# Designing a nanobody against an Actinomycetes helix-turn-helix protein

The target site mixes nonpolar helical surface with charged side chains and a loop that exposes its backbone. A binder has to cover the greasy parts while giving partners to the polar groups it shields from water. The target is a helix-turn-helix domain-containing protein from Actinomycetes, and the binder is a nanobody (VHH). All structures and binding outcomes here come from computation, and none has been measured.

Target sequence: MTGKELHRVTDAMAVLSLSRSVIYEQLRSGRLRSVRVGRTRLIPASAIAEHIALLEREAADTDDYRAAS

Starting nanobody: QVQLQESGGGLVQAGGSLRLSCAASGTISEDSTMGWYRQAPGKEREFVAAIARNGFAVYADSVKGRFTISRDNAKNTVYLQMNSLKPEDTAVYYCAVKETDRGTAIARFYWGQGTQVTVSS

Predicted structure:
């Protein structure tokens, strides 16, 4: 573990601005990584950063489409 | 439309510190996340840090422990305190506001013009 922090789903909901149900959809689809520590699902800080980058890339693609319209 | 204005960039020697500020004008949602990204010449823009309205922050591994993000919700302003700066921190730093549809994970990003940070050895 290279100093990475693990966060609760509620913390991820705040930073990602997503509802609980959408967070679990992102986890199920693999768009957001998680780990289990015992029975608890936790989300690495790196996974949150990767997900923000994914959303940024998708938003940039959508803006290109809208601009062409 | 959100407009973003960065300030605080400049030239600093390695080991030094800088504080970046970014004020957002216009309407910003209660669900907004504010953040900082950076882009060095010839490289892709990279995530640096983001902070939720409630103050919870996430950092890229490369800056954790050296950079601190904070926000003043009353002023719609985000700050980045950068300590122990290294030459590899040299980049244009962009302020961003991410507004996400909580129900769909579709996001809209608003970007500032960027502020240059140069760290000399």
């Amino acid at each position: 573990m290279t100093g990475k922090e693990l966060h609760r789903v509620t913390d991820a909901m705040a930073v990602l601005s997503l509802s609980r149900s959408v967070i679990y959809e992102q986890l199920r689809s693999g768009r957001l990584r998680s780990v289990r520590v015992g029975r608890t699902r936790l989300i690495p800080a790196s996974a949150i950063a990767e997900h923000i980058a994914l959303l940024e890339r998708e938003a940039a693609d959508t803006d290109d489409y809208r601009a062409a319209s | 439309q959100v407009q973003l204005q960065e300030s605080g960039g400049g030239l600093v020697q390695a080991g030094g510190s800088l504080r970046l500020s970014c004020a957002a004008s216009g309407t910003i949602s209660e669900d907004s996340t504010m953040g900082w990204y950076r882009q060095a010449p010839g490289k892709e823009r990279e995530f640096v840090a983001a902070i939720a309205r409630n103050g919870f922050a996430v950092y890229a591994d490369s800056v954790k422990g050296r950079f601190t993000i904070s926000r003043d919700n009353a002023k719609n302003t985000v700050y980045l305190q950068m300590n122990s700066l290294k030459p590899e921190d040299t980049a244009v730093y962009y302020c961003a506001v991410k507004e996400t549809d909580r129900g769909t994970a579709i996001a809209r990003f608003y970007w500032g013009q960027g502020t240059q940070v140069t760290v000399s050895s």

Numbering is sequential along each chain and follows no antibody scheme. In the starting model, binder A52, F56 and V58 in CDR2 surround target V15, while CDR1 and CDR3 hydrogen-bond along target V15 to S19. Binder F109 and framework residues R45, F47 and W111 meet the target helix spanning A49 to A59. Each round changes the current lead, the best binder so far.

## Round 1: A57P

A57P in CDR2 underperforms the starting design in silico. The alanine has no steady target contact, and the variant cannot be placed reliably, so contacts do not explain the loss. The starting design remains the current lead.

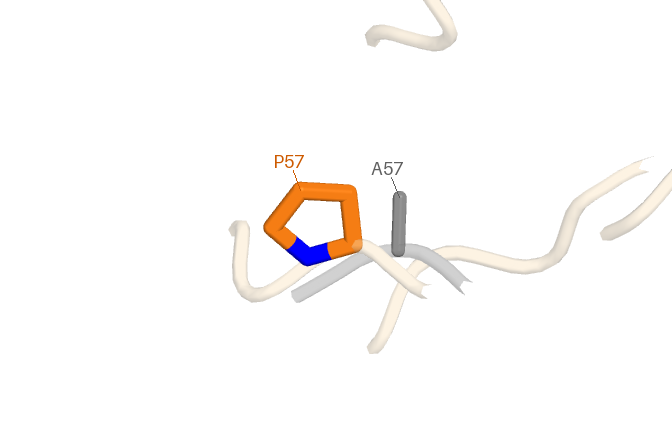
A57P, with the old side chain gray and the new one orange; target residues, blue in other close-ups, are too distant to be drawn. Dashes in these pictures mark polar contacts in a single prediction; the discussion ignores those that don't recur across predictions.

## Round 2: G103N

With G103N in CDR3, predicted affinity is about the same, and the change is not kept. The glycine grazes target V22, and the asparagine only brushes target S19 and V22, apparently too lightly to matter.

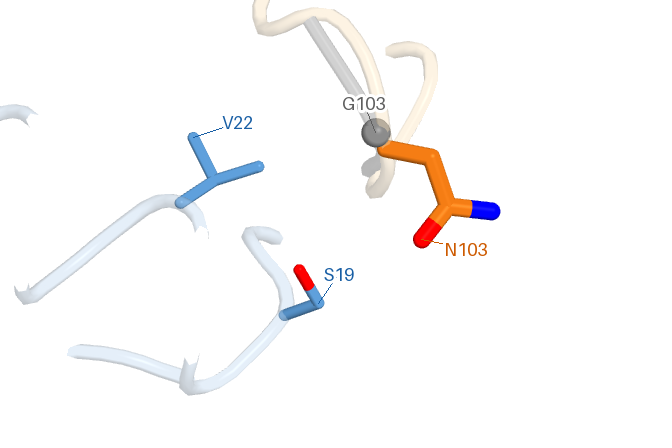
G103N with target S19 and V22.

## Round 3: R102L

R102L in CDR3 is computed to be neutral and is set aside. Leucine keeps a hydrogen bond from its backbone to target S19, but loses the backbone-to-backbone bond there and the packing on target L18. Other contacts shift both ways: binder T33 gains packing on target V15, for example, while binder A105 leaves target L18. These may cancel.

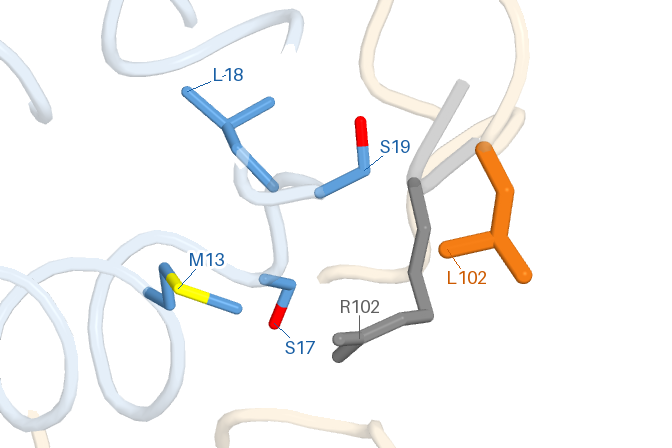
R102L with target M13, S17, L18 and S19.

## Round 4: K98N

K98N in CDR3 performs on a par with the current lead in silico, so lysine stays. Both side chains hydrogen-bond to the backbone of target L16, suggesting that the positive charge is dispensable. Gains around target A14, V15 and I48 come with losses at L18 and S19.

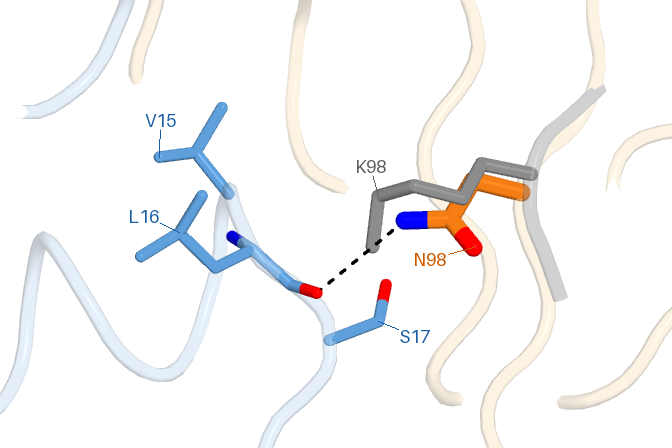
K98N with target V15, L16 and S17.

## Round 5: A107V

Predicted affinity is lower with A107V in CDR3, and the change is dropped. The alanine rests against target L55. A branched side chain may fit poorly there, but the variant gives no dependable pose to confirm this.

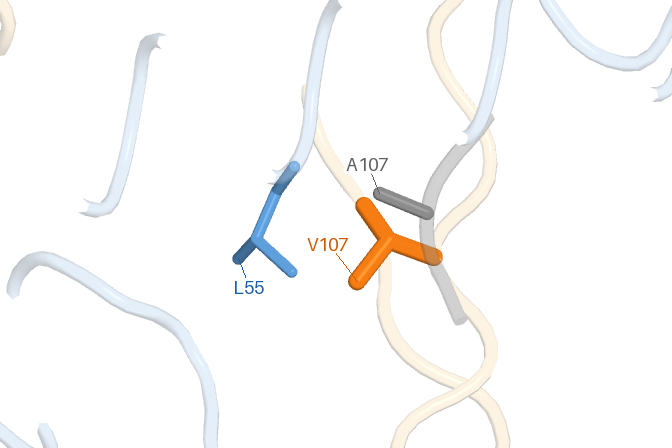
A107V with target L55.

## Round 6: F109M

F109M in CDR3 is computed to be unfavorable and is discarded. The phenylalanine lies across target L55, E56 and A59, whereas the variant's placement is uncertain. Flexible methionine may be a poor substitute for a broad, rigid ring on this helix.

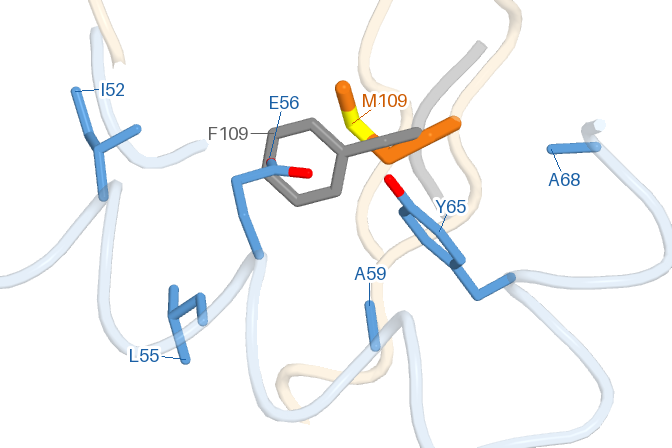
F109M with target residues including I52, L55, E56 and A59.

## Round 7: K98M/T100S

The CDR3 pair K98M/T100S outperforms the starting design in silico and becomes the current lead. Binder M98 packs against target L16, replacing the lysine's hydrogen bond to that residue's backbone. Binder S100, where threonine made only glancing contact, hydrogen-bonds to the backbone of target L16 and S17 and packs against S17.

The pair plausibly divides the work, with methionine covering nonpolar surface and serine satisfying the backbone. Neither change is tested alone, so the credit belongs to both together.

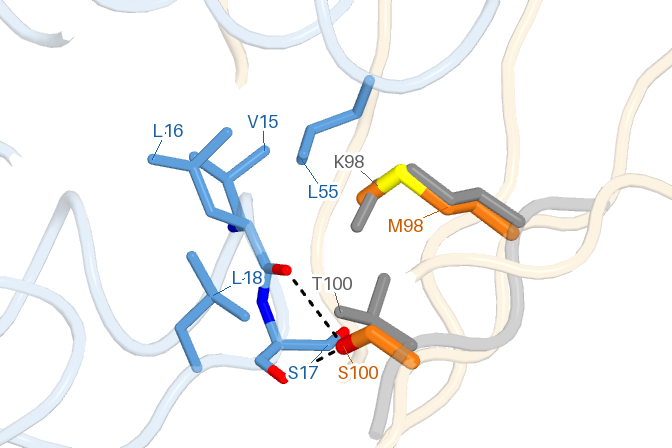
K98M/T100S with target V15, L16, S17, L18 and L55.

## Round 8: F56D/F109P

For F56D/F109P, predicted affinity is far lower, and the pair is rejected. Binder F56 had covered target H7, D11, V15 and I48, and binder F109 the helix around target L55. No reliable pose emerges without them. Aspartate may repel target D11, and proline removes the aromatic surface while constraining the backbone, but their effects cannot be separated.

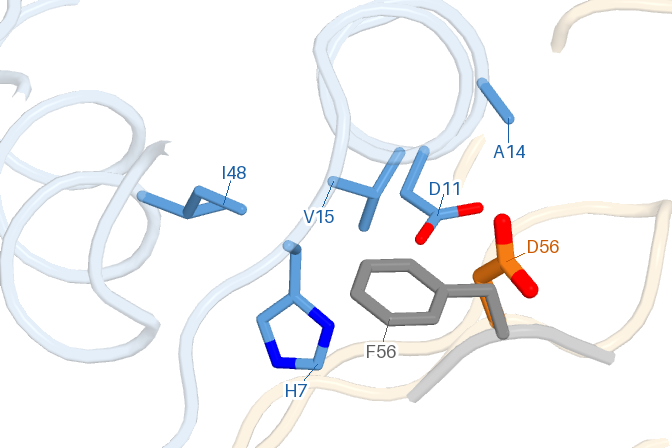
F56D, laid onto the earlier design's pose, with target H7, D11, A14, V15 and I48.

## Round 9: G103N

On the current lead, G103N again leaves predicted affinity essentially level, and glycine stays. The asparagine skims target S19 and V22. Binder R102 and A105 regain packing on target L18, with no evident benefit.

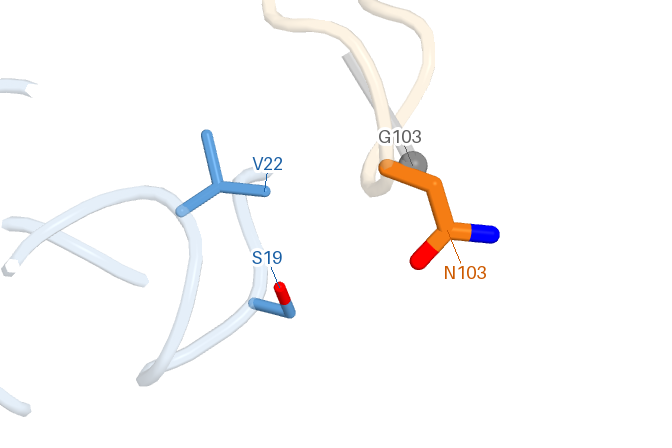
G103N beside target S19 and V22.

## Round 10: F56H

F56H in CDR2 is computed to be favorable and joins the current lead. Histidine keeps the packing on target H7, D11 and V15, gives up I48, and adds a hydrogen bond to H7. A ring with polar nitrogens seems to suit this partly polar patch better than a hydrocarbon ring does. Elsewhere, packing on target I52 passes from binder F47 to binder F109.

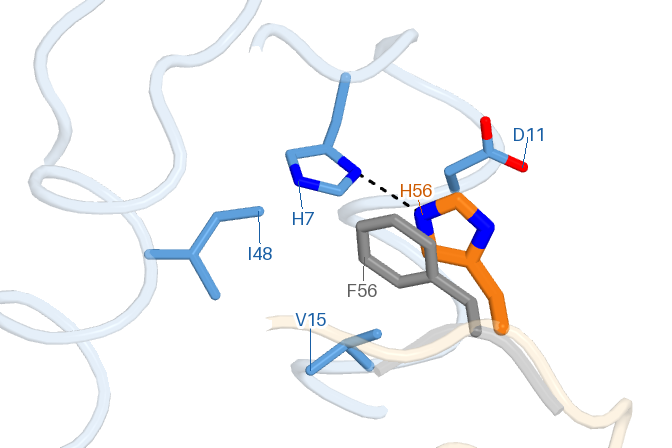
F56H with target H7, D11, V15 and I48.

## Round 11: A105N/F109R

A105N/F109R in CDR3 underperforms by a wide margin in silico and is not kept. Binder A105 has only faint contacts, while binder F109 sits on target I52, L55 and E56. The variant has no trustworthy pose. Placing a charge on the nonpolar part of this helix is a plausible cost, even with target E56 nearby, though the asparagine may contribute too.

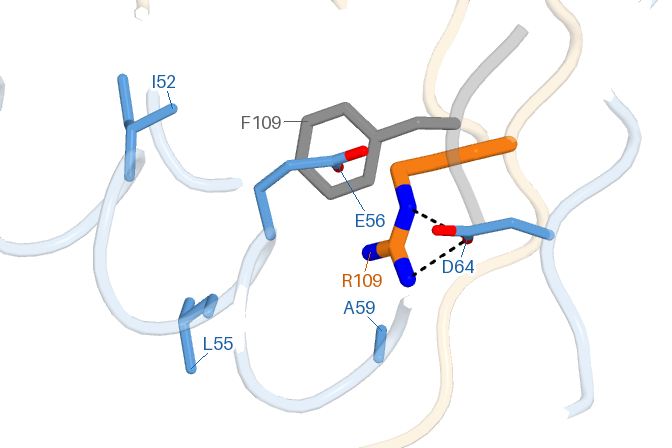
F109R with target I52, L55, E56, A59 and D64.

## Round 12: H56T

H56T lowers predicted affinity, so histidine remains. Threonine still packs against target D11 and V15 but loses both the hydrogen bond and the packing with target H7. Polarity alone appears insufficient at this CDR2 position, where the ring's reach probably matters.

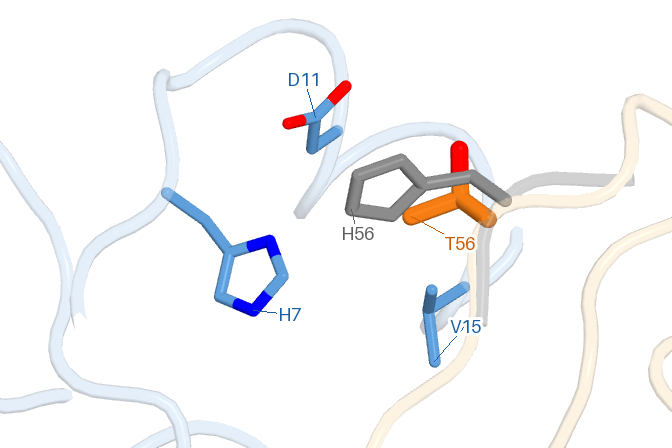
H56T with target H7, D11 and V15.

## Round 13: D101R

Predicted affinity is higher with D101R in CDR3, which is carried forward. The aspartate just grazes target S17 and L18, and the arginine has no persistent partner, so direct contacts do not explain the gain. Longer-range electrostatics or a shift in loop shape could be responsible.

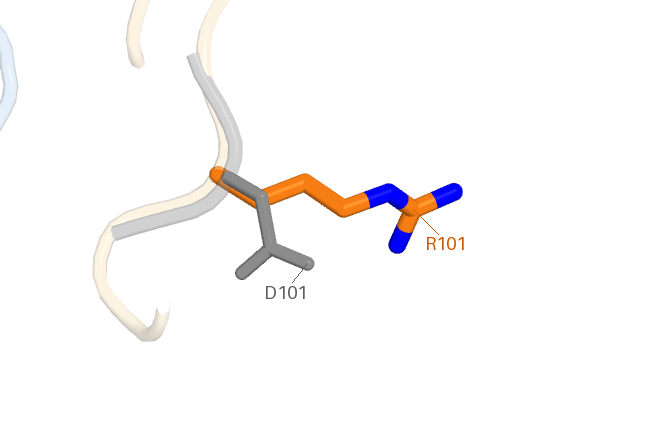
D101R, with no target residue near enough to be drawn.

## Round 14: A57P/T104S

Together, A57P/T104S outperform the current lead in silico, and both are adopted. Binder residue 57 lightly touches target H7 before and after. In CDR3, S104 adds a faint contact with target S17 to those with L18 and V22. These contacts explain little. Since A57P alone was unfavorable in round 1, either its effect depends on the surrounding sequence or T104S outweighs it.

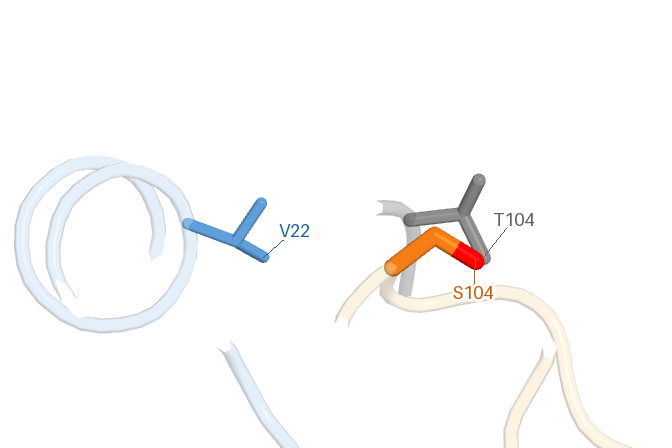
T104S with target V22.

## Round 15: G103E/A107G

G103E/A107G in CDR3 is computed to be strongly unfavorable and is dropped. The backbone-to-backbone hydrogen bond between binder G103 and target S19 gives way to a bond from the glutamate side chain. Binder residue 107 stays in marginal contact with target A59. Lost backbone pairing and extra flexibility at 107 could each contribute.

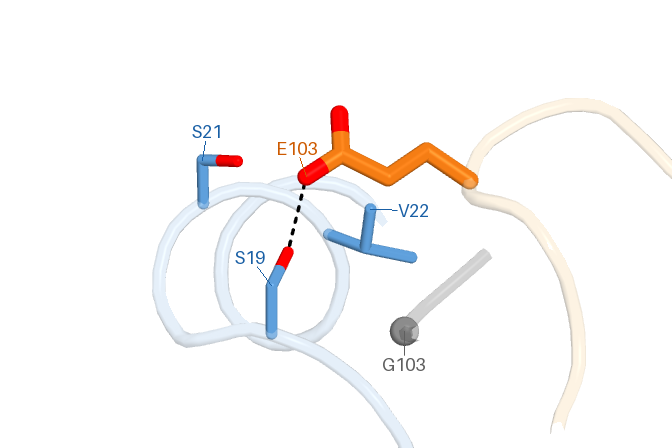
G103E, with the old binder laid onto the new pose, beside target S19, S21 and V22.

## Round 16: D31E/A107F

D31E/A107F has lower predicted affinity, and the current lead stands. In CDR1, E31 preserves the hydrogen bond from its backbone to target S17. Binder F107 gains packing on target L18 and L55, but binder T33 and S100 lose their hydrogen bonds to target S17. The new packing may not repay that loss, which either change could cause.

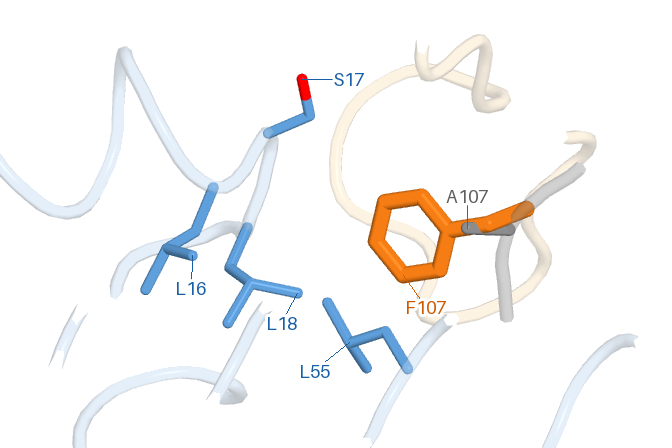
A107F with target L16, S17, L18 and L55.

## Round 17: Y59N

Y59N in CDR2 roughly ties with the current lead in silico and is not adopted. Asparagine retains the backbone hydrogen bond to target E5 and adds one through its side chain. Such a bond may gain little if water serves both partners equally well.

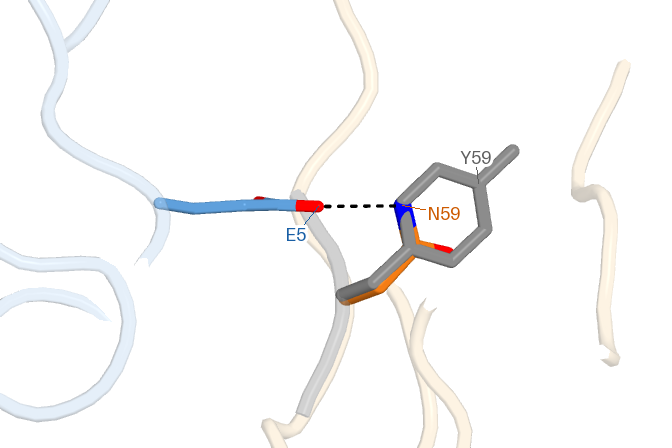
Y59N with target E5.

## Round 18: N54I

N54I in CDR2 is computed to be unfavorable, and asparagine stays. Isoleucine turns a light touch on target A14 into packing, and binder R101 picks up target Y65. However, binder H56 leaves target H7 to hydrogen-bond with target D11 and pack on A14. As in round 12, losing H7 is a likely cost.

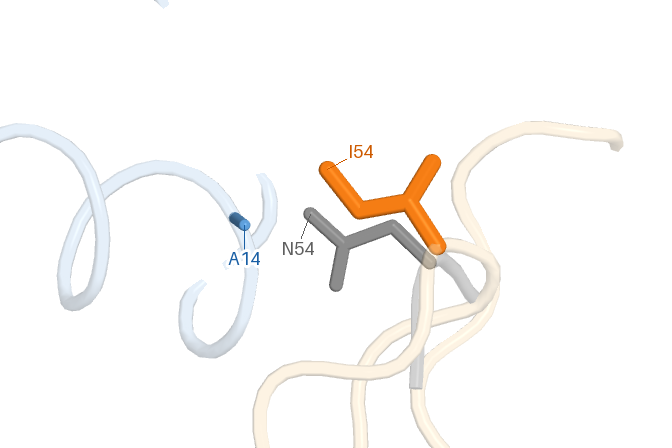
N54I with target A14.

## The final design and what this target wants

The best design is the one from round 14, carrying F56H/A57P/K98M/T100S/D101R/T104S. Its predicted affinity is far higher than that of the start, and its interface is modelled with confidence.

Final nanobody: QVQLQESGGGLVQAGGSLRLSCAASGTISEDSTMGWYRQAPGKEREFVAAIARNGHPVYADSVKGRFTISRDNAKNTVYLQMNSLKPEDTAVYYCAVMESRRGSAIARFYWGQGTQVTVSS

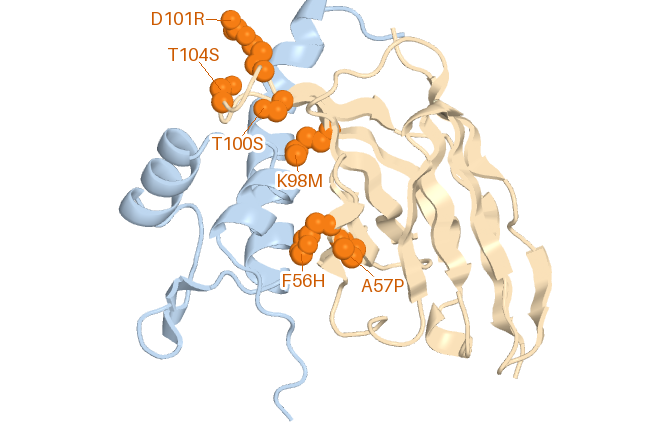
The final complex, with the target pale blue, the binder pale orange and side chains that differ from the start as orange spheres.

Around target V15, the predictions favor compact nonpolar side chains at binder A52 and V58, with a polar ring at binder 56 that can hydrogen-bond to target H7. Along target L16 to S19, they favor nonpolar M98 paired with the small hydroxyl side chain of S100, supported by hydrogen bonds from binder T33 and the backbones of binder D31 and G103. On the target helix from I52 to A59, they favor the aromatic ring of binder F109, while binder R45 and W111 engage target E56.

The predictions argue against replacing either ring with the nonaromatic residues tried, and no variant that replaces binder A107 holds up. They also disfavor added hydrophobic packing when it comes with the loss of hydrogen bonds to target H7 or S17.